The starting design is an 82-residue helical minibinder set against Holliday junction resolvase, an enzyme that cuts four-way DNA junctions.

Target: MNTLEFKLNLRPQAHQSFKIGRGGIKYKPKKIVDYQNYLRTLVGEQLPNNFVIIPAGTPIIVEYIEYSYAYLKSTPKKRRVPNMPKVTKPDLQDNLNKAFFDALEGLLYEQDQNIVEIKNMSKFYSDSDYIKVKFVY

Starting binder: QESRELRRLRREAERLVRELRRMRRERPELSDRKSEQWFRMIETYSSLAEEAETDEARIRLVRKLIYAAETLRRHMRELEAQ

Predicted starting complex, target first:
């Protein structure tokens, strides 16, 4: 059994669909490309030296993934509870997860379909922007 | 502005990768599943280092590349000795 845990100090971003440019050519928005590149760099820096990419066919369990956003300035101090639920966009399941796990395909695992279970996923406010995640395989 | 440490590490990485590519080309029987996994990690860390925005990140990623390359070289030499 192998485990990988990451704390990634960046503001979580949602998936953005390809846009159609002139001539019908599909392209990814620069904002999501930059986000996913930075995300890959942060993960790569934290990989163990003996890590090799998880091959196709190996089941991966995500024990948890947490998307934290710094409290809004407008949030009153009395409402700033630890891990305050974020009940606004972006959507957790289809948008945040897709952007995150798509970015790690080819770096951490060969195919995102290696992921067979996500036990806990959450989106909240706290003192800082980050993503925390644990993989078991 | 690339630091002297990063420049030194990149030259070391380049020498290692050239040696490994030569070994793979000259001795294709030394290419097994483990070798392919380490070649992939070398390519991954090289690509990430090119995309990194700070010298600190580039240095860490090139050091990981060098570790992977040294590990692969050791593995290929063990296969050669069998």
């Amino acid at each position: 059994m192998n485990t990988l845990e990451f704390k990634l100090n960046l503001r979580p971003q949602a998936h953005q669909s390809f846009k159609i440019g002139r001539g019908g050519i599909k392209y990814k928005p620069k904002k999501i490309v930059d986000y996913q590149n930075y995300l890959r760099t942060l993960v790569g820096e934290q990989l163990p030296n003996n890590f090799v990419i998880i091959p196709a066919g190996t089941p991966i369990i995500v024990e948890y993934i947490e998307y934290s956003y710094a409290y809004l300035k407008s949030t009153p101090k009395k409402r700033r509870v630890p891990n305050m639920p974020k009940v606004t966009k972006p959507d957790l399941q289809d948008n945040l997860n897709k952007a995150f796990f798509d970015a790690l395909e080819g770096l951490l695992y060969e195919q995102d379909q290696n992921i067979v279970e996500i036990k806990n996923m959450s989106k909240f406010y706290s003192d800082s922007d980050y993503i925390k995640v644990k993989f078991v395989y | 502005q690339e630091s002297r440490e990063l420049r030194r590490l990149r030259r070391e990485a380049e020498r290692l990768v050239r040696e490994l590519r030569r070994m793979r080309r000259e001795r294709p029987e030394l290419s097994d599943r483990k070798s392919e996994q380490w070649f992939r990690m070398i390519e991954t860390y090289s690509s990430l280092a090119e995309e990194a925005e700070t010298d600190e990140a580039r240095i860490r990623l090139v050091r990981k590349l060098i570790y992977a390359a040294e590990t692969l070289r050791r593995h290929m030499r063990e296969l050669e000795a069998q």

The binder's second helix lays Q37, W38, R40 and M41 along the target loop from N50 to I53. Its third helix brings R60, L61 and K64 to a target helix around E45. All structures and outcomes here are computed predictions, not laboratory measurements.

Mutations are always in the binder, and each mutant is compared with the parent, the best design so far.

## Mutant 1

M41 rests against target F51, V52 and I53; E50 has no steady target contact. Is predicted binding preserved, improved or reduced following M41->Q and E50->R?

Result: Preserved, and the parent stays. Q41 still meets target F51 and V52 and hydrogen-bonds to the backbone of F51 and I53, perhaps offsetting lost hydrophobic contact. R50 finds no steady partner.

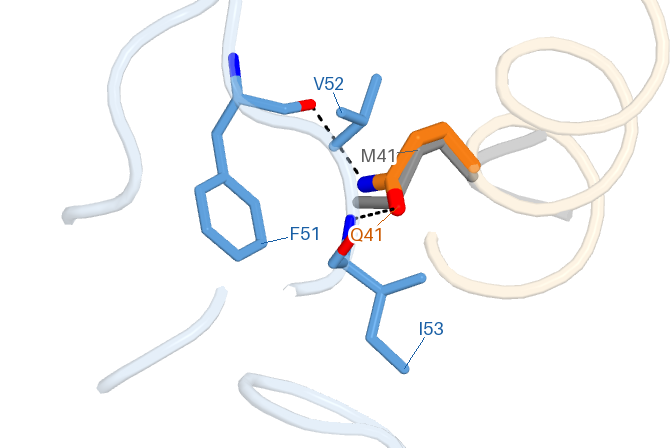
M41->Q beside target F51, V52 and I53, with the old side chain gray, the new one orange and target residues blue. In every panel, a dashed line is a polar contact in that particular model; the discussion ignores those that don't recur across predictions.

## Mutant 2

Binder R40 touches target I53 and forms a salt bridge with E110; loop residue A52 grazes target T41. Do R40->H and A52->E help or harm predicted binding?

Result: They harm it greatly. The mutant cannot be placed reliably, so no contacts explain why.

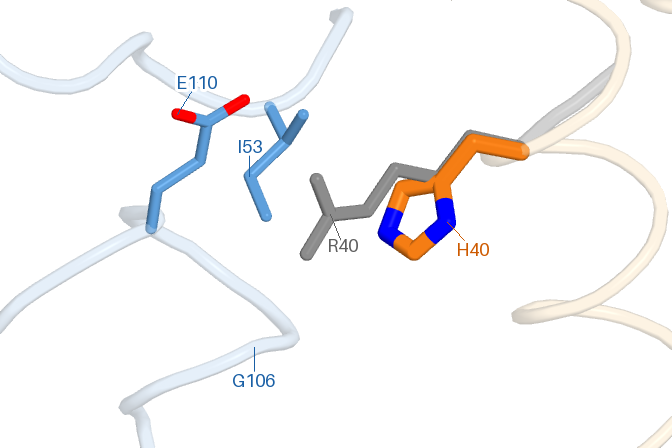
R40->H, overlaid on the parent's pose, near target I53, G106 and E110.

## Mutant 3

A52 skims target T41, and Y67, in the third helix, lies against target N49. With A52->L and Y67->F, is the mutant predicted to bind more tightly than the parent?

Result: No; modelled binding is much weaker, with no dependable pose. Added bulk in the loop or loss of the tyrosine hydroxyl could be responsible.

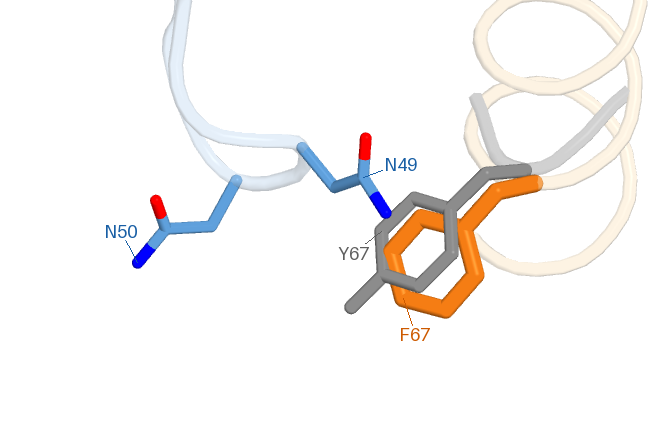
Y67->F, overlaid on the parent's pose, near target N49 and N50.

## Mutant 4

Y45, in the second helix, contacts target L47; A57, in the third, just reaches target E45. Suppose Y45->F and A57->K are present. Is the predicted binder poorer or better?

Result: Far poorer. Its placement is uncertain, and the effects of the missing hydroxyl and the added charge cannot be separated.

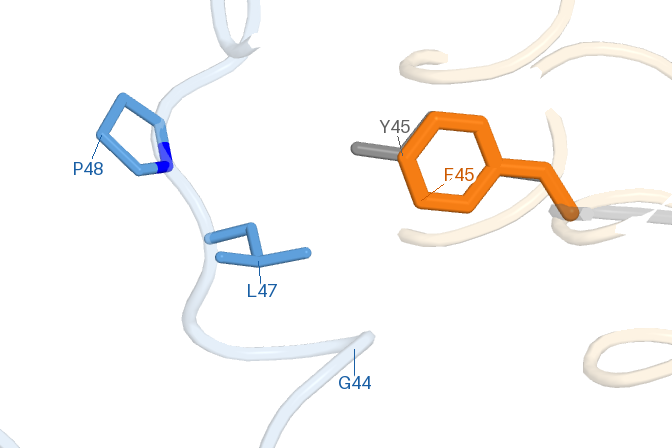
Y45->F beside target G44, L47 and P48.

## Mutant 5

W38 covers target N50 and V52. K64 leans on target E45 and hydrogen-bonds to N49 and the L47 backbone. Should W38->V and K64->H be a worry or a welcome change?

Result: A worry; binding is predicted to worsen sharply, and no clear pose emerges. Both replacements are shorter and may fail to reach the target loop.

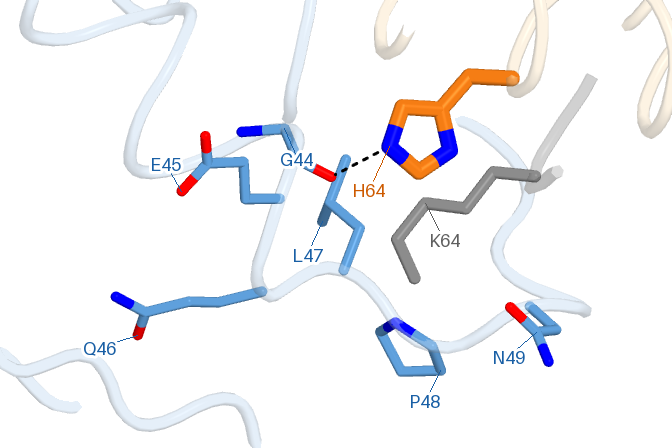
K64->H beside target G44 through N49.

## Mutant 6

In the second helix, T44 brushes target G106 and L107, while L48 meets the target's R40. Is the T44->Y, L48->Y mutant a stronger or weaker predicted binder than the parent?

Result: Much weaker, without a trustworthy pose. Two added aromatic rings may crowd this face.

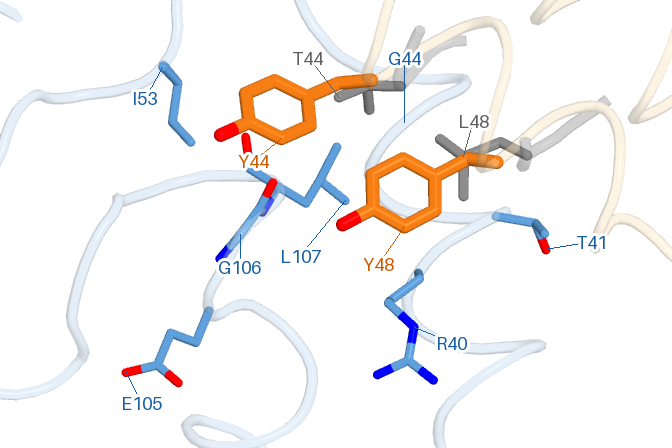
L48->Y and T44->Y among target residues including R40, T41, G106 and L107.

## Mutant 7

Loop residue E53 has no lasting target contact, and A57 only grazes target E45. Do E53->P and A57->M preserve, improve or reduce predicted binding?

Result: They improve it, and this mutant becomes the parent. P53 settles against target Y38, M57 spans target Y38, T41, L42 and E45, and binder L48 gains target T41. Broader nonpolar coverage of the target helix probably helps, though neither mutation can be credited alone.

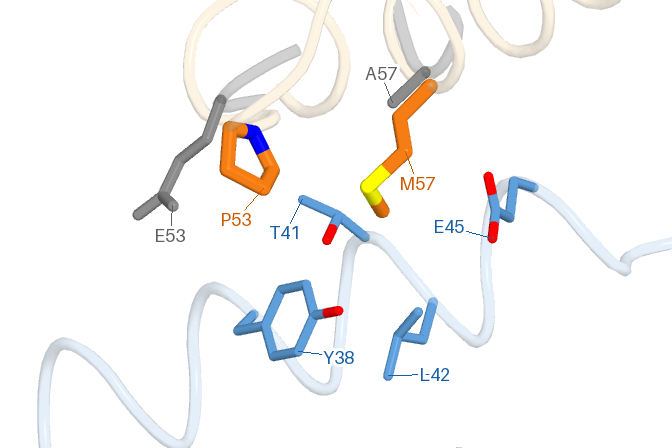
A57->M and E53->P beside target Y38, T41, L42 and E45.

## Mutant 8

M57 lies across target Y38, T41, L42 and E45; Y67 meets target N49. Do M57->R and Y67->L help or harm modelled binding?

Result: They harm it badly. R57 hydrogen-bonds to target Y38 and forms a salt bridge with E45, but loses L42. L67 scarcely reaches target N49, and binder L48 leaves target T41. The new polar bonds apparently cannot repay the lost packing.

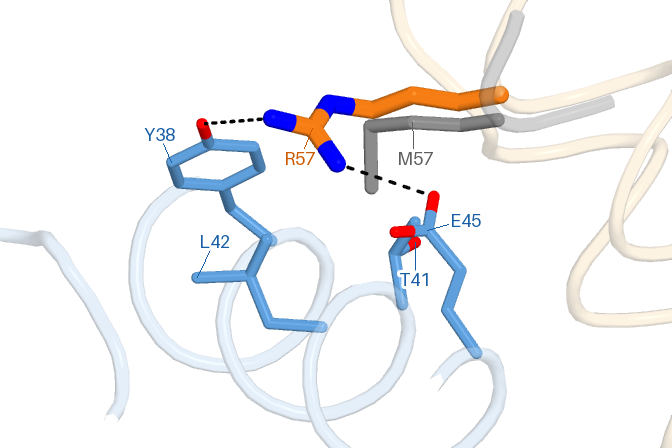
M57->R beside target Y38, T41, L42 and E45.

## Mutant 9

Binder R40 engages target I53 and E110; M41 covers target F51, V52 and I53. Does the R40->Y, M41->I mutant bind more tightly in the prediction?

Result: No; predicted binding is far weaker. Y40 keeps target I53 and trades the salt bridge for a hydrogen bond to the G106 backbone. I41 retains only target V52, and binder Y45 shifts from target L47 to G44. Branched isoleucine may lack the reach this loop needs.

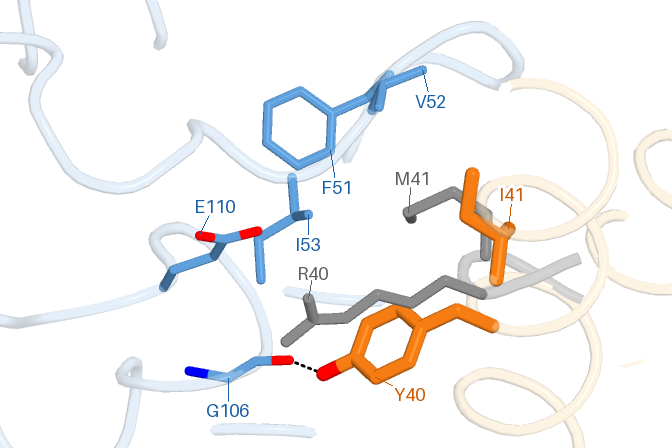
R40->Y and M41->I beside target F51, V52, I53, G106 and E110.

## Mutant 10

In the second helix, T44 skims target L107, and E51 skims target N37 and T41. Suppose T44->I and E51->I are present. Is the predicted binder poorer or better?

Result: Better, and it becomes the parent. I44 nestles against target I53 and L107, and I51 against target N37 and T41. Moderately sized hydrophobic side chains seem to turn glancing contacts into useful packing.

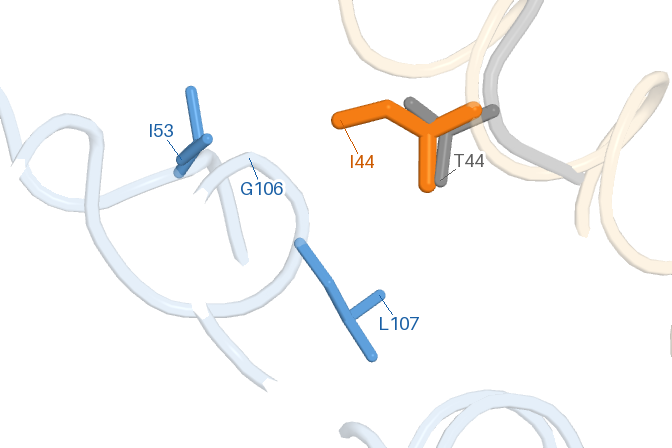
T44->I beside target I53, G106 and L107.

## Mutant 11

Binder R40 touches target I53 and pairs with E110; Y45 rests on target L47. Should R40->Q and Y45->A be a worry or a welcome change?

Result: A worry; binding is expected to worsen. Q40 keeps target I53 without the salt bridge, and A45 makes no steady contact. Losing the aromatic ring is a plausible cause, though it is not isolated.

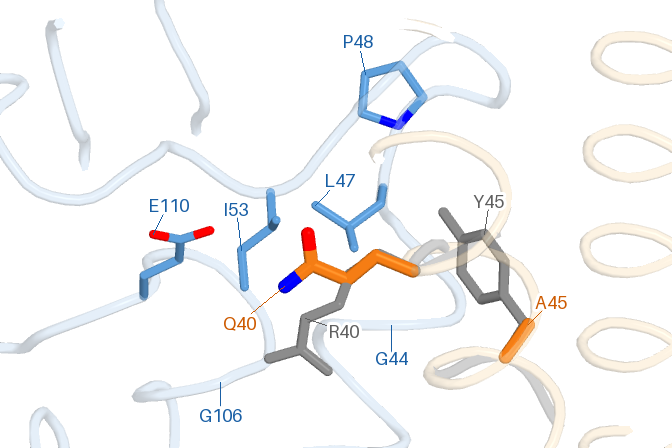
R40->Q and Y45->A among target residues including L47, I53 and E110.

## Mutant 12

Binder R40 contacts target I53 and E110, and Y67 contacts target N49. Is the R40->K, Y67->H mutant a stronger or weaker predicted binder?

Result: Neither; it is about level with the parent, which stays. H67 maintains contact with target N49, while K40 only brushes target I53 and loses the salt bridge. That bridge therefore looks dispensable here.

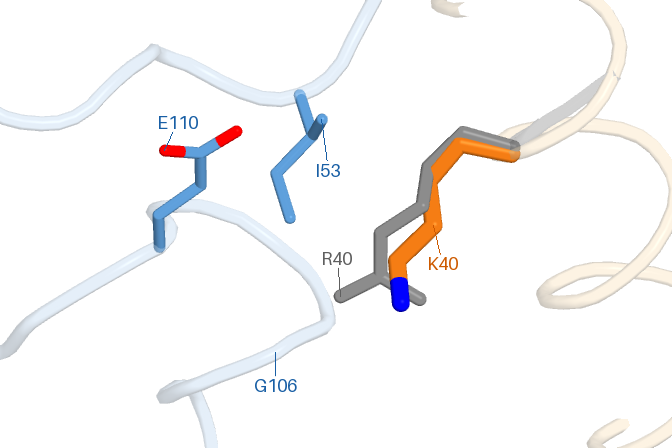
R40->K beside target I53, G106 and E110.

## Mutant 13

P53 sits on target Y38. K64 lies along target G44 and E45, hydrogen-bonding to N49 and the L47 backbone. Is computed binding preserved, improved or reduced following P53->W and K64->W?

Result: Greatly reduced, with no reliable placement. Tryptophan may be too bulky at either site, and it lacks lysine's charged tip.

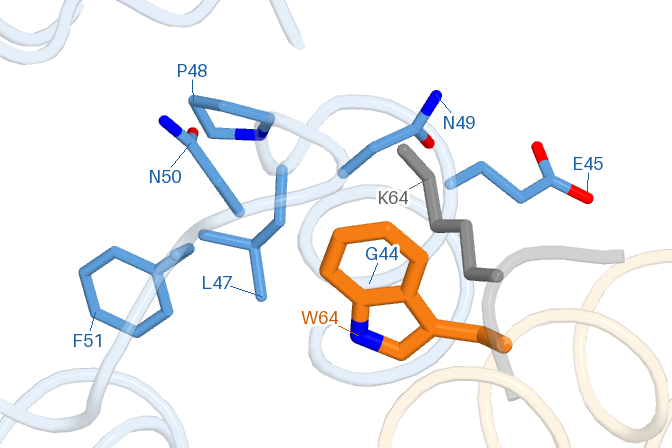
K64->W among target residues including G44, E45, L47 and N49.

## Mutant 14

I51 meets target N37 and T41, while K64 hydrogen-bonds to target L47 and N49. Do I51->L and K64->N help or harm predicted binding?

Result: They harm it severely, leaving the pose unresolved. Asparagine can donate hydrogen bonds but may be too short here; leucine's different shape could also matter.

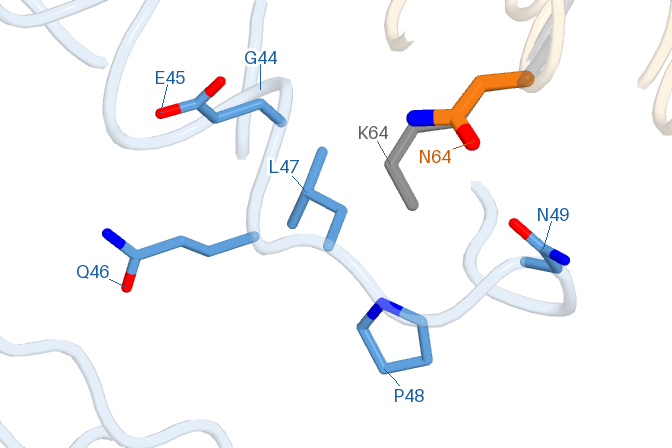
K64->N, overlaid on the parent's pose, near target G44 through N49.

## Mutant 15

Binder R40 reaches target I53 and E110; K64 reaches target G44, E45, L47 and N49. With R40->Q and K64->V, is binding expected to be tighter?

Result: No; it is predicted to be much weaker, with no convincing pose. R40->Q also appears in mutant 11, which keeps a pose, so suspicion falls on valine, whose side chain cannot hydrogen-bond.

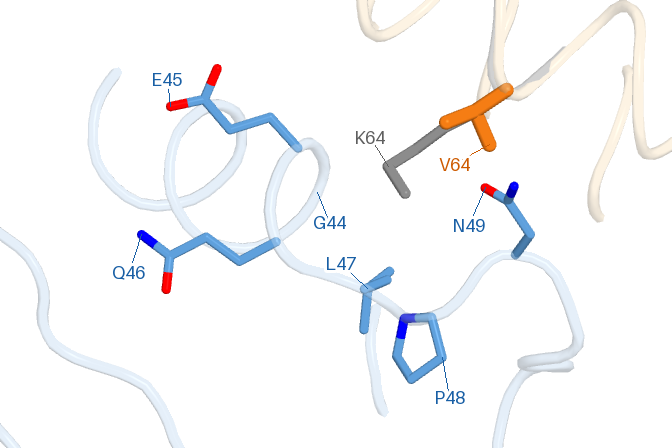
K64->V, overlaid on the parent's pose, near target G44 through N49.

## Mutant 16

M41 lies over target F51, V52 and I53, and Y67 against target N49. Suppose M41->E and Y67->T are present. Is the predicted binder poorer or better?

Result: Far poorer. E41 keeps target V52 and hydrogen-bonds to the I53 backbone but loses F51. T67 still touches target N49, while binder I44 loses target I53 and L107. Unlike glutamine, glutamate brings a charge, which may sit badly against this largely hydrophobic stretch.

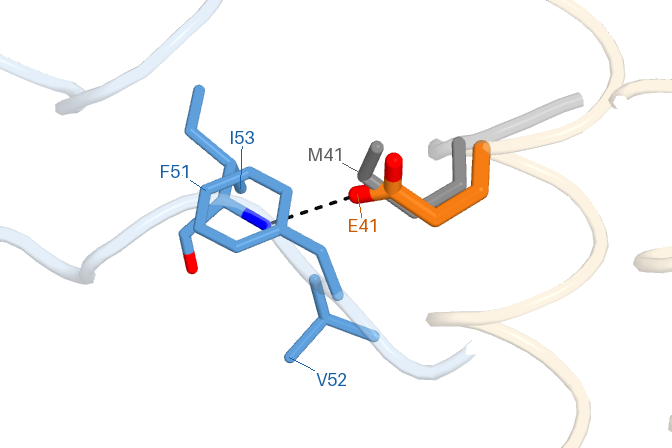
M41->E beside target F51, V52 and I53.

## What the target wants

The best design is mutant 10, carrying T44->I, E51->I, E53->P and A57->M. It is predicted to bind far better than the start, and its interface is modelled with confidence.

Final binder: QESRELRRLRREAERLVRELRRMRRERPELSDRKSEQWFRMIEIYSSLAEIAPTDEMRIRLVRKLIYAAETLRRHMRELEAQ

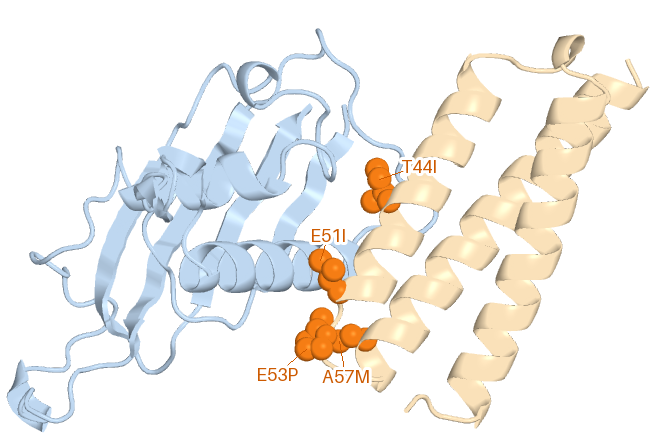
The final complex, with the target pale blue, the binder pale orange and side chains changed from the start as orange spheres.

The predictions favor nonpolar side chains of moderate size: binder I51, P53 and M57 along the target helix from N37 to E45, and binder I44 against target I53 and L107. Because mutations come in pairs, individual roles remain inferences.

They also favor keeping binder K64, which hydrogen-bonds to the target loop; every mutant replacing it fares far worse. Binder position 41 appears to suit a long, uncharged side chain, methionine or glutamine. Binder W38, Y45 and L48 are best retained, whereas lysine at 40 and histidine at 67 are tolerated together.

On the binder, the predictions caution against negative charge at 41, positive charge at 57, larger residues at 52, and paired aromatic rings at 44 and 48.